Mutating a minibinder against a bacterial RepB family plasmid replication initiator protein

A phenylalanine on one of the target's helices marked this site, amid a patch of nonpolar side chains bordered by lysines and polar loops. The binder was a helical miniprotein of 67 residues. Every structure and every effect on binding described here was predicted by computer, and none was measured.

Target: MSLKEILYKDNDIIMIEENEINSLLSLQLAFNYILKEAQAFYKMENTETVFSIEISSLIKFCGSNKKDHNSMIINTLRKLLTTEIKVVNGKYLTVFTFLSQYEIKEKKIYLECPSTVRERLRKSNYYTALNFDLLNLFKSKYSLKIYEIVKRYNFSTPKISIDKFQKITGYPNSYKNNDIT

Starting binder: MYERLVKAVKEYAKENKGKDLSDEEAKAVALEIMFPLAIENGMEFDEIMKKDYSDKELYQAAKNYFD

Predicted starting complex, target first:
Amino acid sequence: MSLKEILYKDNDIIMIEENEINSLLSLQLAFNYILKEAQAFYKMENTETVFSIEISSLIKFCGSNKKDHNSMIINTLRKLLTTEIKVVNGKYLTVFTFLSQYEIKEKKIYLECPSTVRERLRKSNYYTALNFDLLNLFKSKYSLKIYEIVKRYNFSTPKISIDKFQKITGYPNSYKNNDIT
Amino acid sequence: MYERLVKAVKEYAKENKGKDLSDEEAKAVALEIMFPLAIENGMEFDEIMKKDYSDKELYQAAKNYFD
């Protein structure tokens, strides 16, 4: 039996505007990998808050063949620690970072998410199922984000303005007279 | 035109890349073609969906995506 790997990604996180985490395809892939591992860990109903990831597994998933893998990993972790994720629900603004701490030790990364993130992942009931194996199809940072959004709307036209869609994906503001061909 | 573009994407991938794309994969590719085009032309999604493209143009768009 062939079962697809599934990432259950929080809908509020899918719909955030472009930020430092979305700035590179490799960062988006690394974030999605770490998110999947975090969700699996926090749903296990244990008292531990620190989980670990093999560095080699992260590099392999991101498809990086650059010689400075350490630089990519450190940049990813720094972005996840410092980049504000802003979720607006009516009158309320919730702001958090994805990681509260990280430690690189030997061949592993030890990670902890803030309590608000851990609770969202543990009790996730507002998510979109993403085909994890499909992520290698995408050729740009825009493509991966577009996939997440269209999957959120079940491959229908998103129920947001084109301006909002552009802000989420980070697609350039320049107008071009481009035909479909 | 969305369904026609999905079909063109599947046909091109099968005929020229030897890939049997699932509906999900083909829809993702089609939307990746359409949404940047809407943004670049300052059009809302409903507007780009109504543009009158021939089957030949849609097949060429699929070719441009994969090549």

That phenylalanine was F165, and the target's I146, V150, P158 and I162 completed the patch. In the starting model, the binder's second helix lay across it with F35, P36 and I39. The binder's fourth helix approached target I180 and T181, while its E24 formed a salt bridge with target K151. All mutations below were in the binder, and each variant was built on the best design so far and compared with it.

1. L58Q was predicted to be neutral. Binder L58, in the fourth helix, had only grazed target I180, and the glutamine found no steady partner. The leucine apparently contributed little to the interface, although a few contacts changed elsewhere. The starting design was retained.

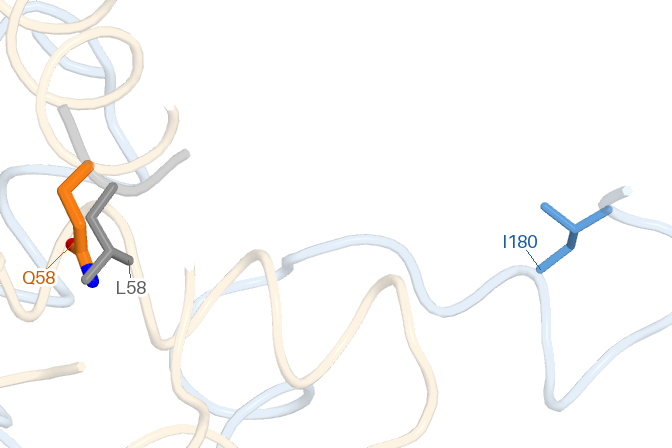
L58Q beside target I180, with the old side chain in gray, the new one in orange and target residues in blue. Only one of the repeated predictions is pictured each time, with dashes for its possible hydrogen bonds; the text counts only contacts that most of the models share.

2. F35N ranked worse. Binder F35 had rested against target I146, V150, P158 and F165, and the asparagine variant could not be placed reliably. A small polar amide was probably a poor substitute for a broad aromatic ring on so nonpolar a surface.

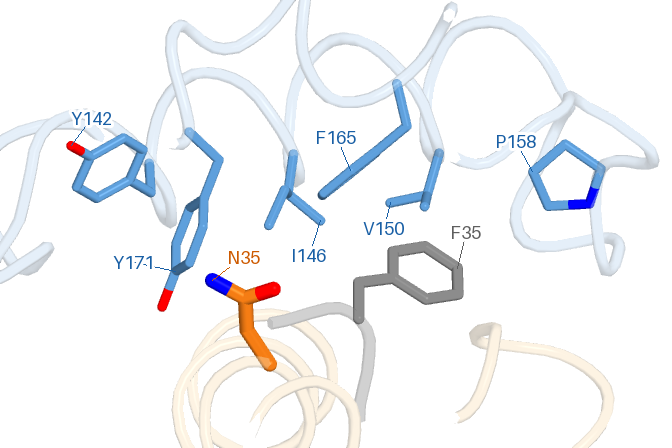
F35N with target I146, V150, P158 and F165.

3. L31K/E32A was predicted to be beneficial and became the best design so far. In the second helix, L31 had touched target V150 and F155, whereas K31 kept only V150. Binder E32 had hydrogen-bonded to target S143, and A32 instead nestled against I146 and V150. The binder shifted, bringing its K19 to target L137 and its Y65 to F138. A methyl group may have suited the nonpolar patch better than a carboxylate, but neither mutation was tested alone.

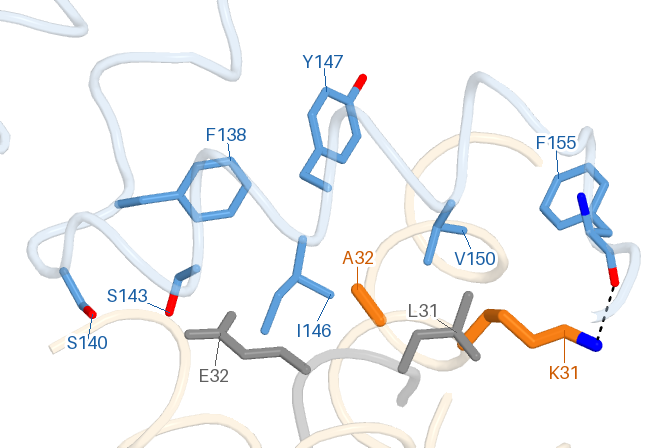
L31K/E32A with target S143, I146, V150 and F155.

4. I39W/F66K was predicted to be very harmful, and no convincing complex emerged. Binder I39 had leaned on target F165 and Y171. Near the binder's C-terminus, F66 had covered target L137 and F138 and shared a backbone hydrogen bond with K139. Tryptophan may have been too bulky, or lysine too polar, and the pairing left the cause open.

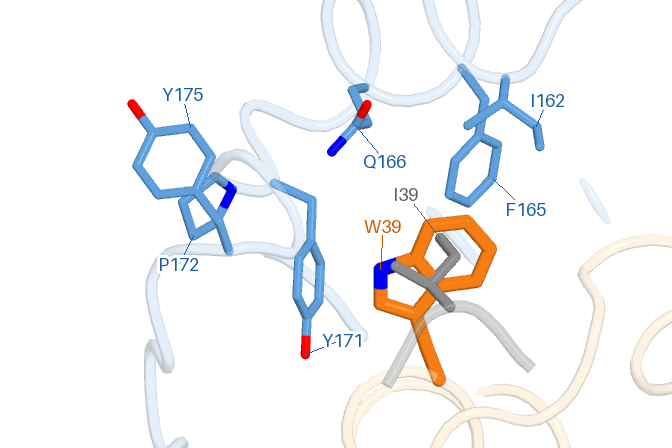
I39W with target I162, F165, Y171 and Y175.

5. I39L ranked far better and was carried forward. Isoleucine had contacted target F165 and Y171, while leucine kept F165 and reached S161 and I162. Binder P36 also exchanged target Y171 for F165 and Y175. The two side chains are equal in size, so the gain plausibly came from shape: leucine branches farther from the backbone and also sits more comfortably in a helix.

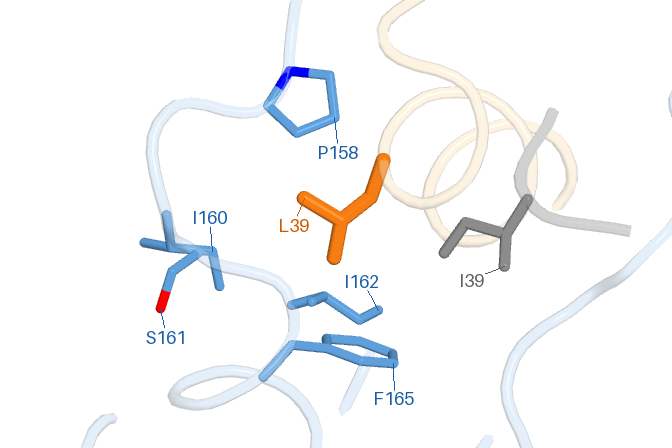
I39L with target S161, I162 and F165, the old binder laid onto the new pose.

6. K19Y was predicted to be strongly deleterious. At this binder loop position, both lysine and tyrosine lay against target L137. The binder moved, however, and its P36 returned to target Y171 at the expense of F165 and Y175. The local contact did not explain the penalty, which may have reflected that wider rearrangement.

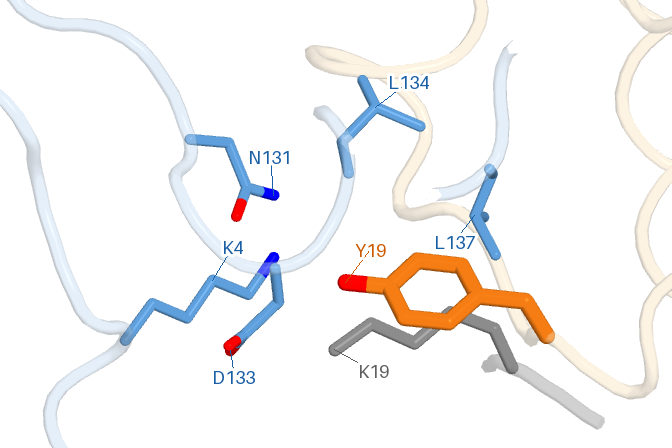
K19Y with target L134 and L137.

7. L21F ranked much worse. Binder L21, in the same loop, had only brushed target L134, yet the phenylalanine variant had no dependable placement. So faint a contact offered little explanation, though the rigid ring may have disturbed the binder's own loop.

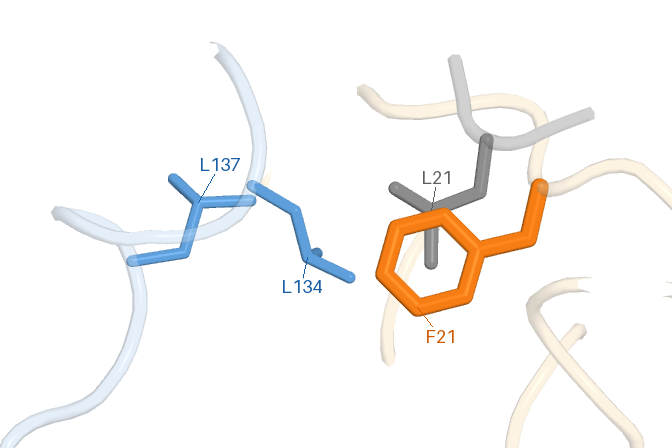
L21F with target L134 and L137.

8. E25K/L37R was predicted to be highly harmful, leaving the binding mode uncertain. In the second helix, E25 had touched target N131 and formed a salt bridge with K4, and L37 had rested on target N178. Lysine at 25 would have faced a like charge, while arginine at 37 put a charge on a packing position. Either could have been responsible.

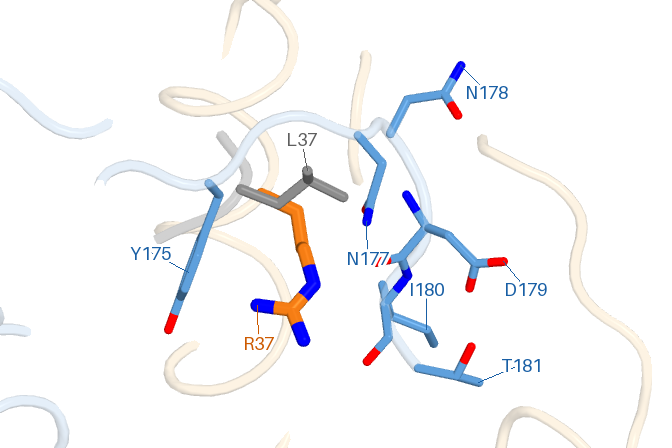
L37R near target N177, N178 and I180, the variant laid onto the earlier design's pose.

9. L37A/F45S ranked worse. Binder A37 contacted target D179 and I180 in place of N178. In the third helix, F45 had lain over target S156 and P158, whereas S45 hydrogen-bonded to T157. The new contacts perhaps could not repay the loss of nonpolar bulk, though the cost could not be divided between the mutations.

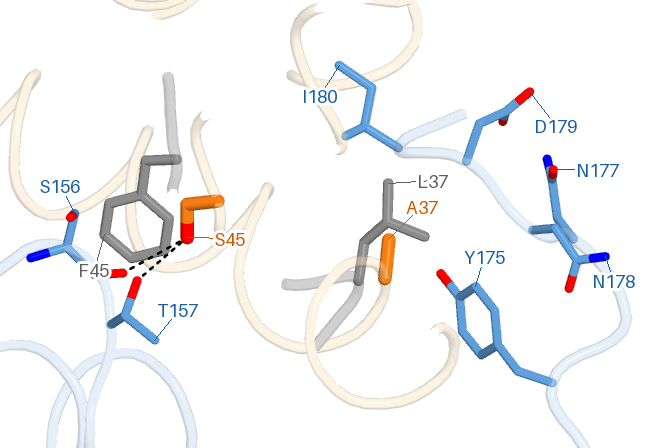
L37A/F45S with target S156, T157, N178, D179 and I180.

10. E25S was predicted to be markedly deleterious. The serine hydrogen-bonded to target N131 but gave up the glutamate's salt bridge with target K4. Binder L37, E40 and E44 also lost contacts. This single mutation suggested that position 25 needed glutamate's charge and reach, which a short neutral side chain could not supply.

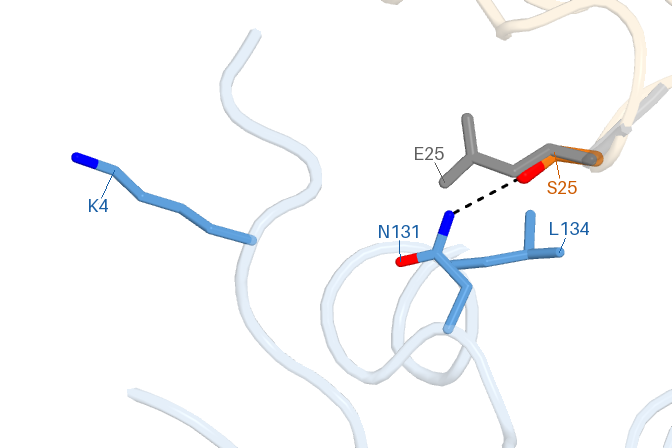
E25S with target K4, N131 and L134.

11. E24L/A32E ranked far worse and yielded no trustworthy complex. Leucine could not maintain the salt bridge from binder E24 to target K151. Restoring glutamate at 32 put a charge where alanine had fitted against target I146 and V150. Both changes were plausible liabilities, and this variant did not separate them.

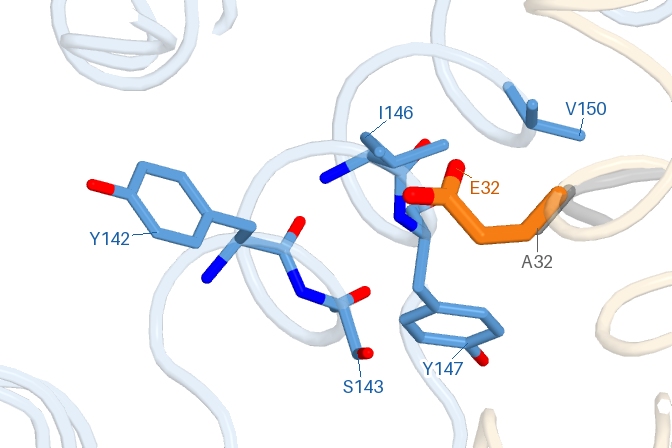
A32E near target S143, I146 and V150, the variant laid onto the earlier design's pose.

12. L58K/F66L was predicted to be severely harmful, and its placement was unresolved. Binder L58 had made only glancing contact with target I180, while F66 had sat on target L137 and F138. The earlier tolerance of glutamine at 58 cast suspicion on the loss of the aromatic ring, but lysine could have carried a cost of its own.

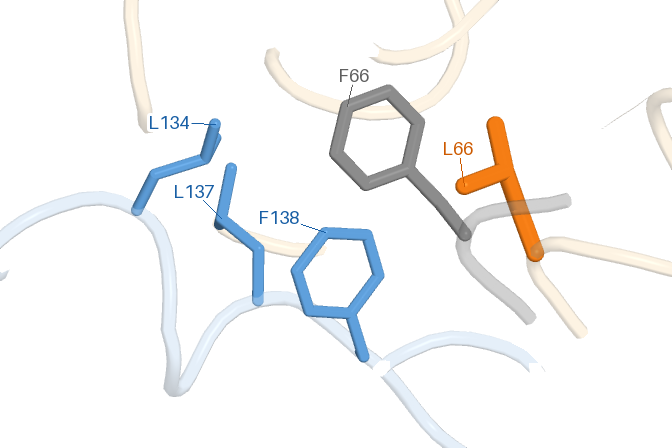
F66L with target L134, L137 and F138.

13. E24M/E44G also ranked much worse, with no reliable model of the complex. Methionine removed the binder's charge pairing with target K151, and glycine removed the loop side chain at 44, a residue that had hydrogen-bonded to target T157. Glycine may also have loosened that loop. As before, the loss of E24 was not tested alone.

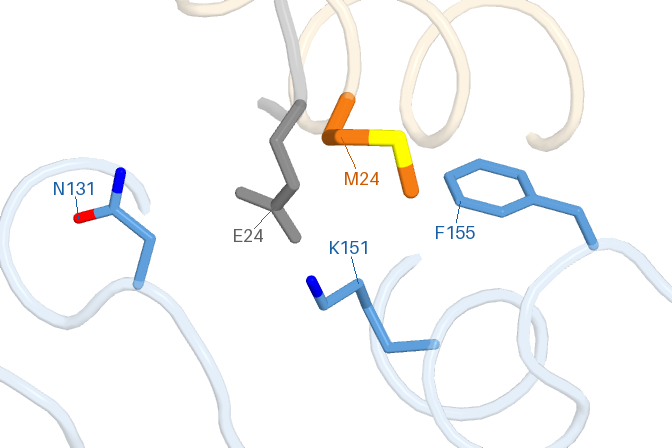
E24M with target N131, K151 and F155.

14. A28F/E44Q was predicted to be strongly deleterious, and the binder found no settled position. In the second helix, A28 had sat against target Y147, where a phenyl ring may have lacked room. Glutamine at 44 could in principle still have hydrogen-bonded to target T157, so crowding seemed likelier, although the lost charge could not be excluded.

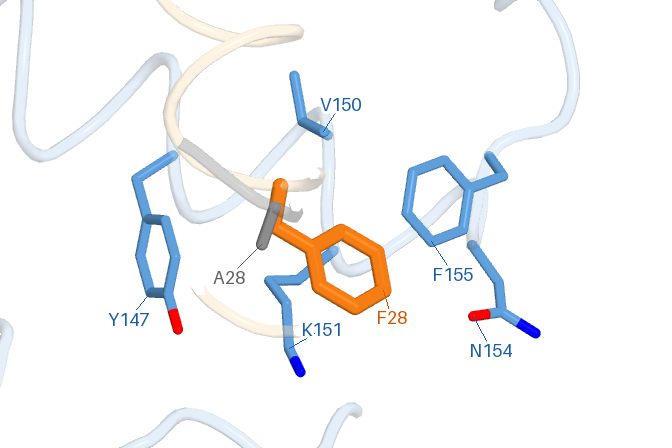
A28F with target Y147, V150 and K151.

15. Y65R ranked far worse and gave no credible arrangement. At the end of the fourth helix, Y65 had pressed against target F138 and S143 and hydrogen-bonded to the backbone of S143 and Y147. A flexible, charged arginine probably could not reproduce the tyrosine's combination of a flat ring and a precisely held hydroxyl.

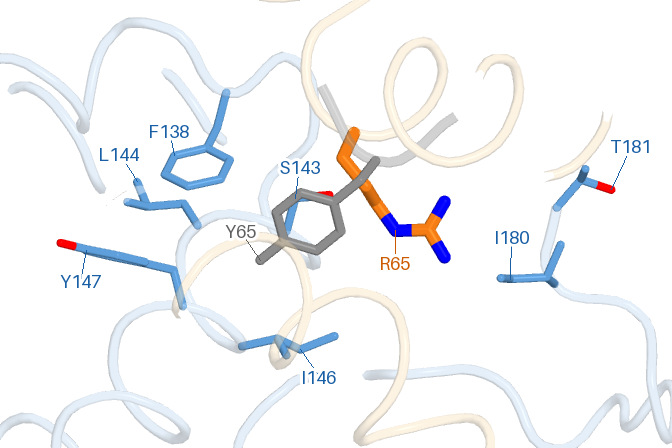
Y65R with target F138, S143 and Y147.

16. D67R was predicted to be helpful and became the best design so far. The binder's terminal aspartate had scarcely reached target K139. Arginine lay along target L137 and F138 and hydrogen-bonded to the backbone of N136, while its own backbone bonded to that of L137. Its long side chain seemed to suit a loop offering both nonpolar surface and exposed backbone.

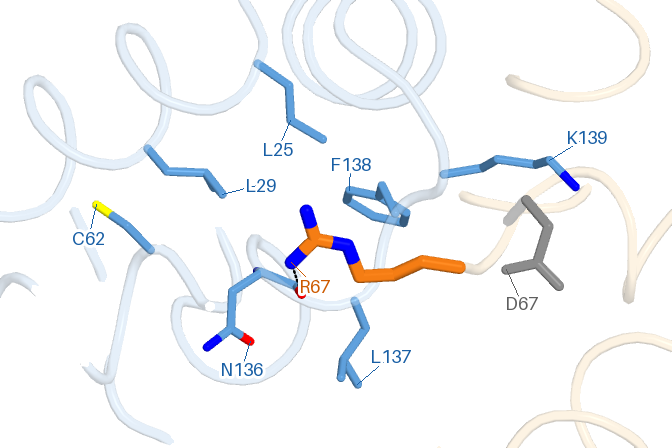
D67R with target N136, L137, F138 and K139.

17. E25P was predicted to be very harmful. Binder E25 had by now formed a salt bridge with target K151 and a hydrogen bond with Y147, while still touching N131. Proline merely skimmed target L134. As with serine, losing the acid was a likely cause, and proline may also have strained the second helix.

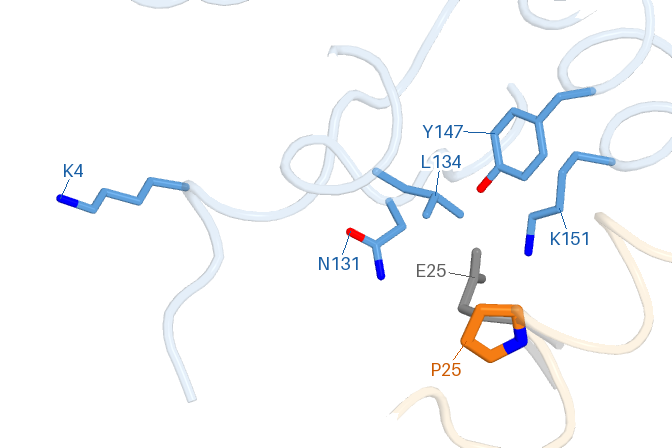
E25P with target N131, L134, Y147 and K151.

18. K17D ranked much worse. Binder K17, in the first helix, had hardly met target L137, and the aspartate made closer contact with it. Farther away, binder F35, L37 and F45 lost their contacts with target I160, N178 and S156, respectively. Charge reversal may have unsettled the binder, but the local contacts gave no clear reason.

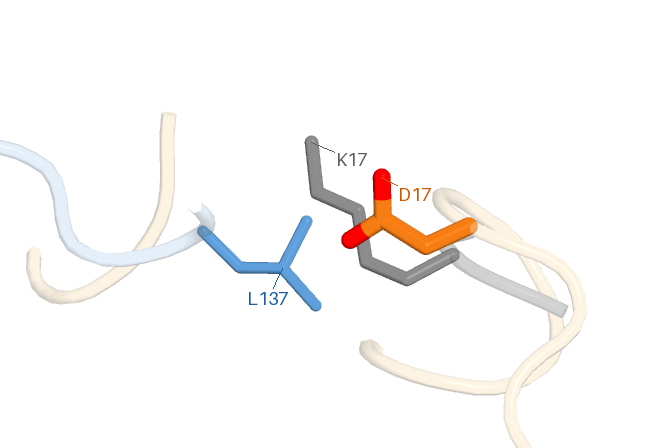
K17D beside target L137.

The best design overall was variant 16, carrying L31K/E32A/I39L/D67R. It ranked far better than the starting binder, and its interface was predicted with confidence.

Final binder: MYERLVKAVKEYAKENKGKDLSDEEAKAVAKAIMFPLALENGMEFDEIMKKDYSDKELYQAAKNYFR

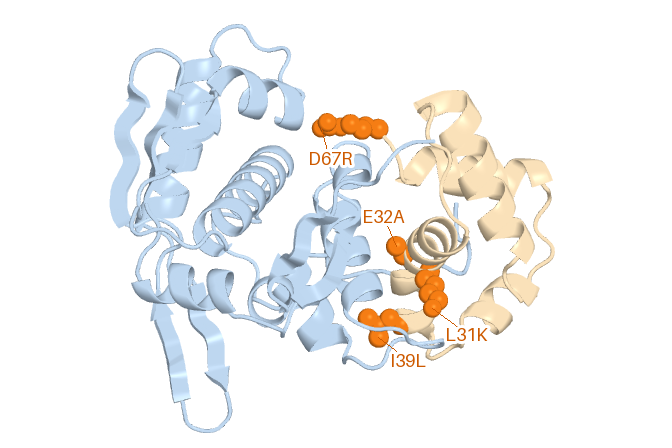
The final complex, with the target in pale blue, the binder in pale orange and side chains that differ from the start as orange spheres.

Against this target, the predictions favored nonpolar coverage of the patch formed by I146, V150, P158, I162 and F165. The binder supplied an aromatic ring at 35 and a leucine at 39, with P36 alongside. Small residues at 28 and 32, and larger nonpolar ones at 37 and 45, were also favored, though only on the evidence of paired mutations.

Around that core, the predictions favored glutamate at binder position 25, within reach of a target lysine, and tyrosine at 65 against target F138 and S143. Arginine at 67 suited the target loop from N136 to F138. Keeping binder F66 and E24 looked prudent, although neither was changed alone.

The changes to avoid, by these predictions, were a small polar residue at binder position 35, loss of the acid at 25 and arginine at 65. Aromatic replacements at 19 and 21 and aspartate at 17 were also costly, so a light contact with the target did not mean that a position was free to change.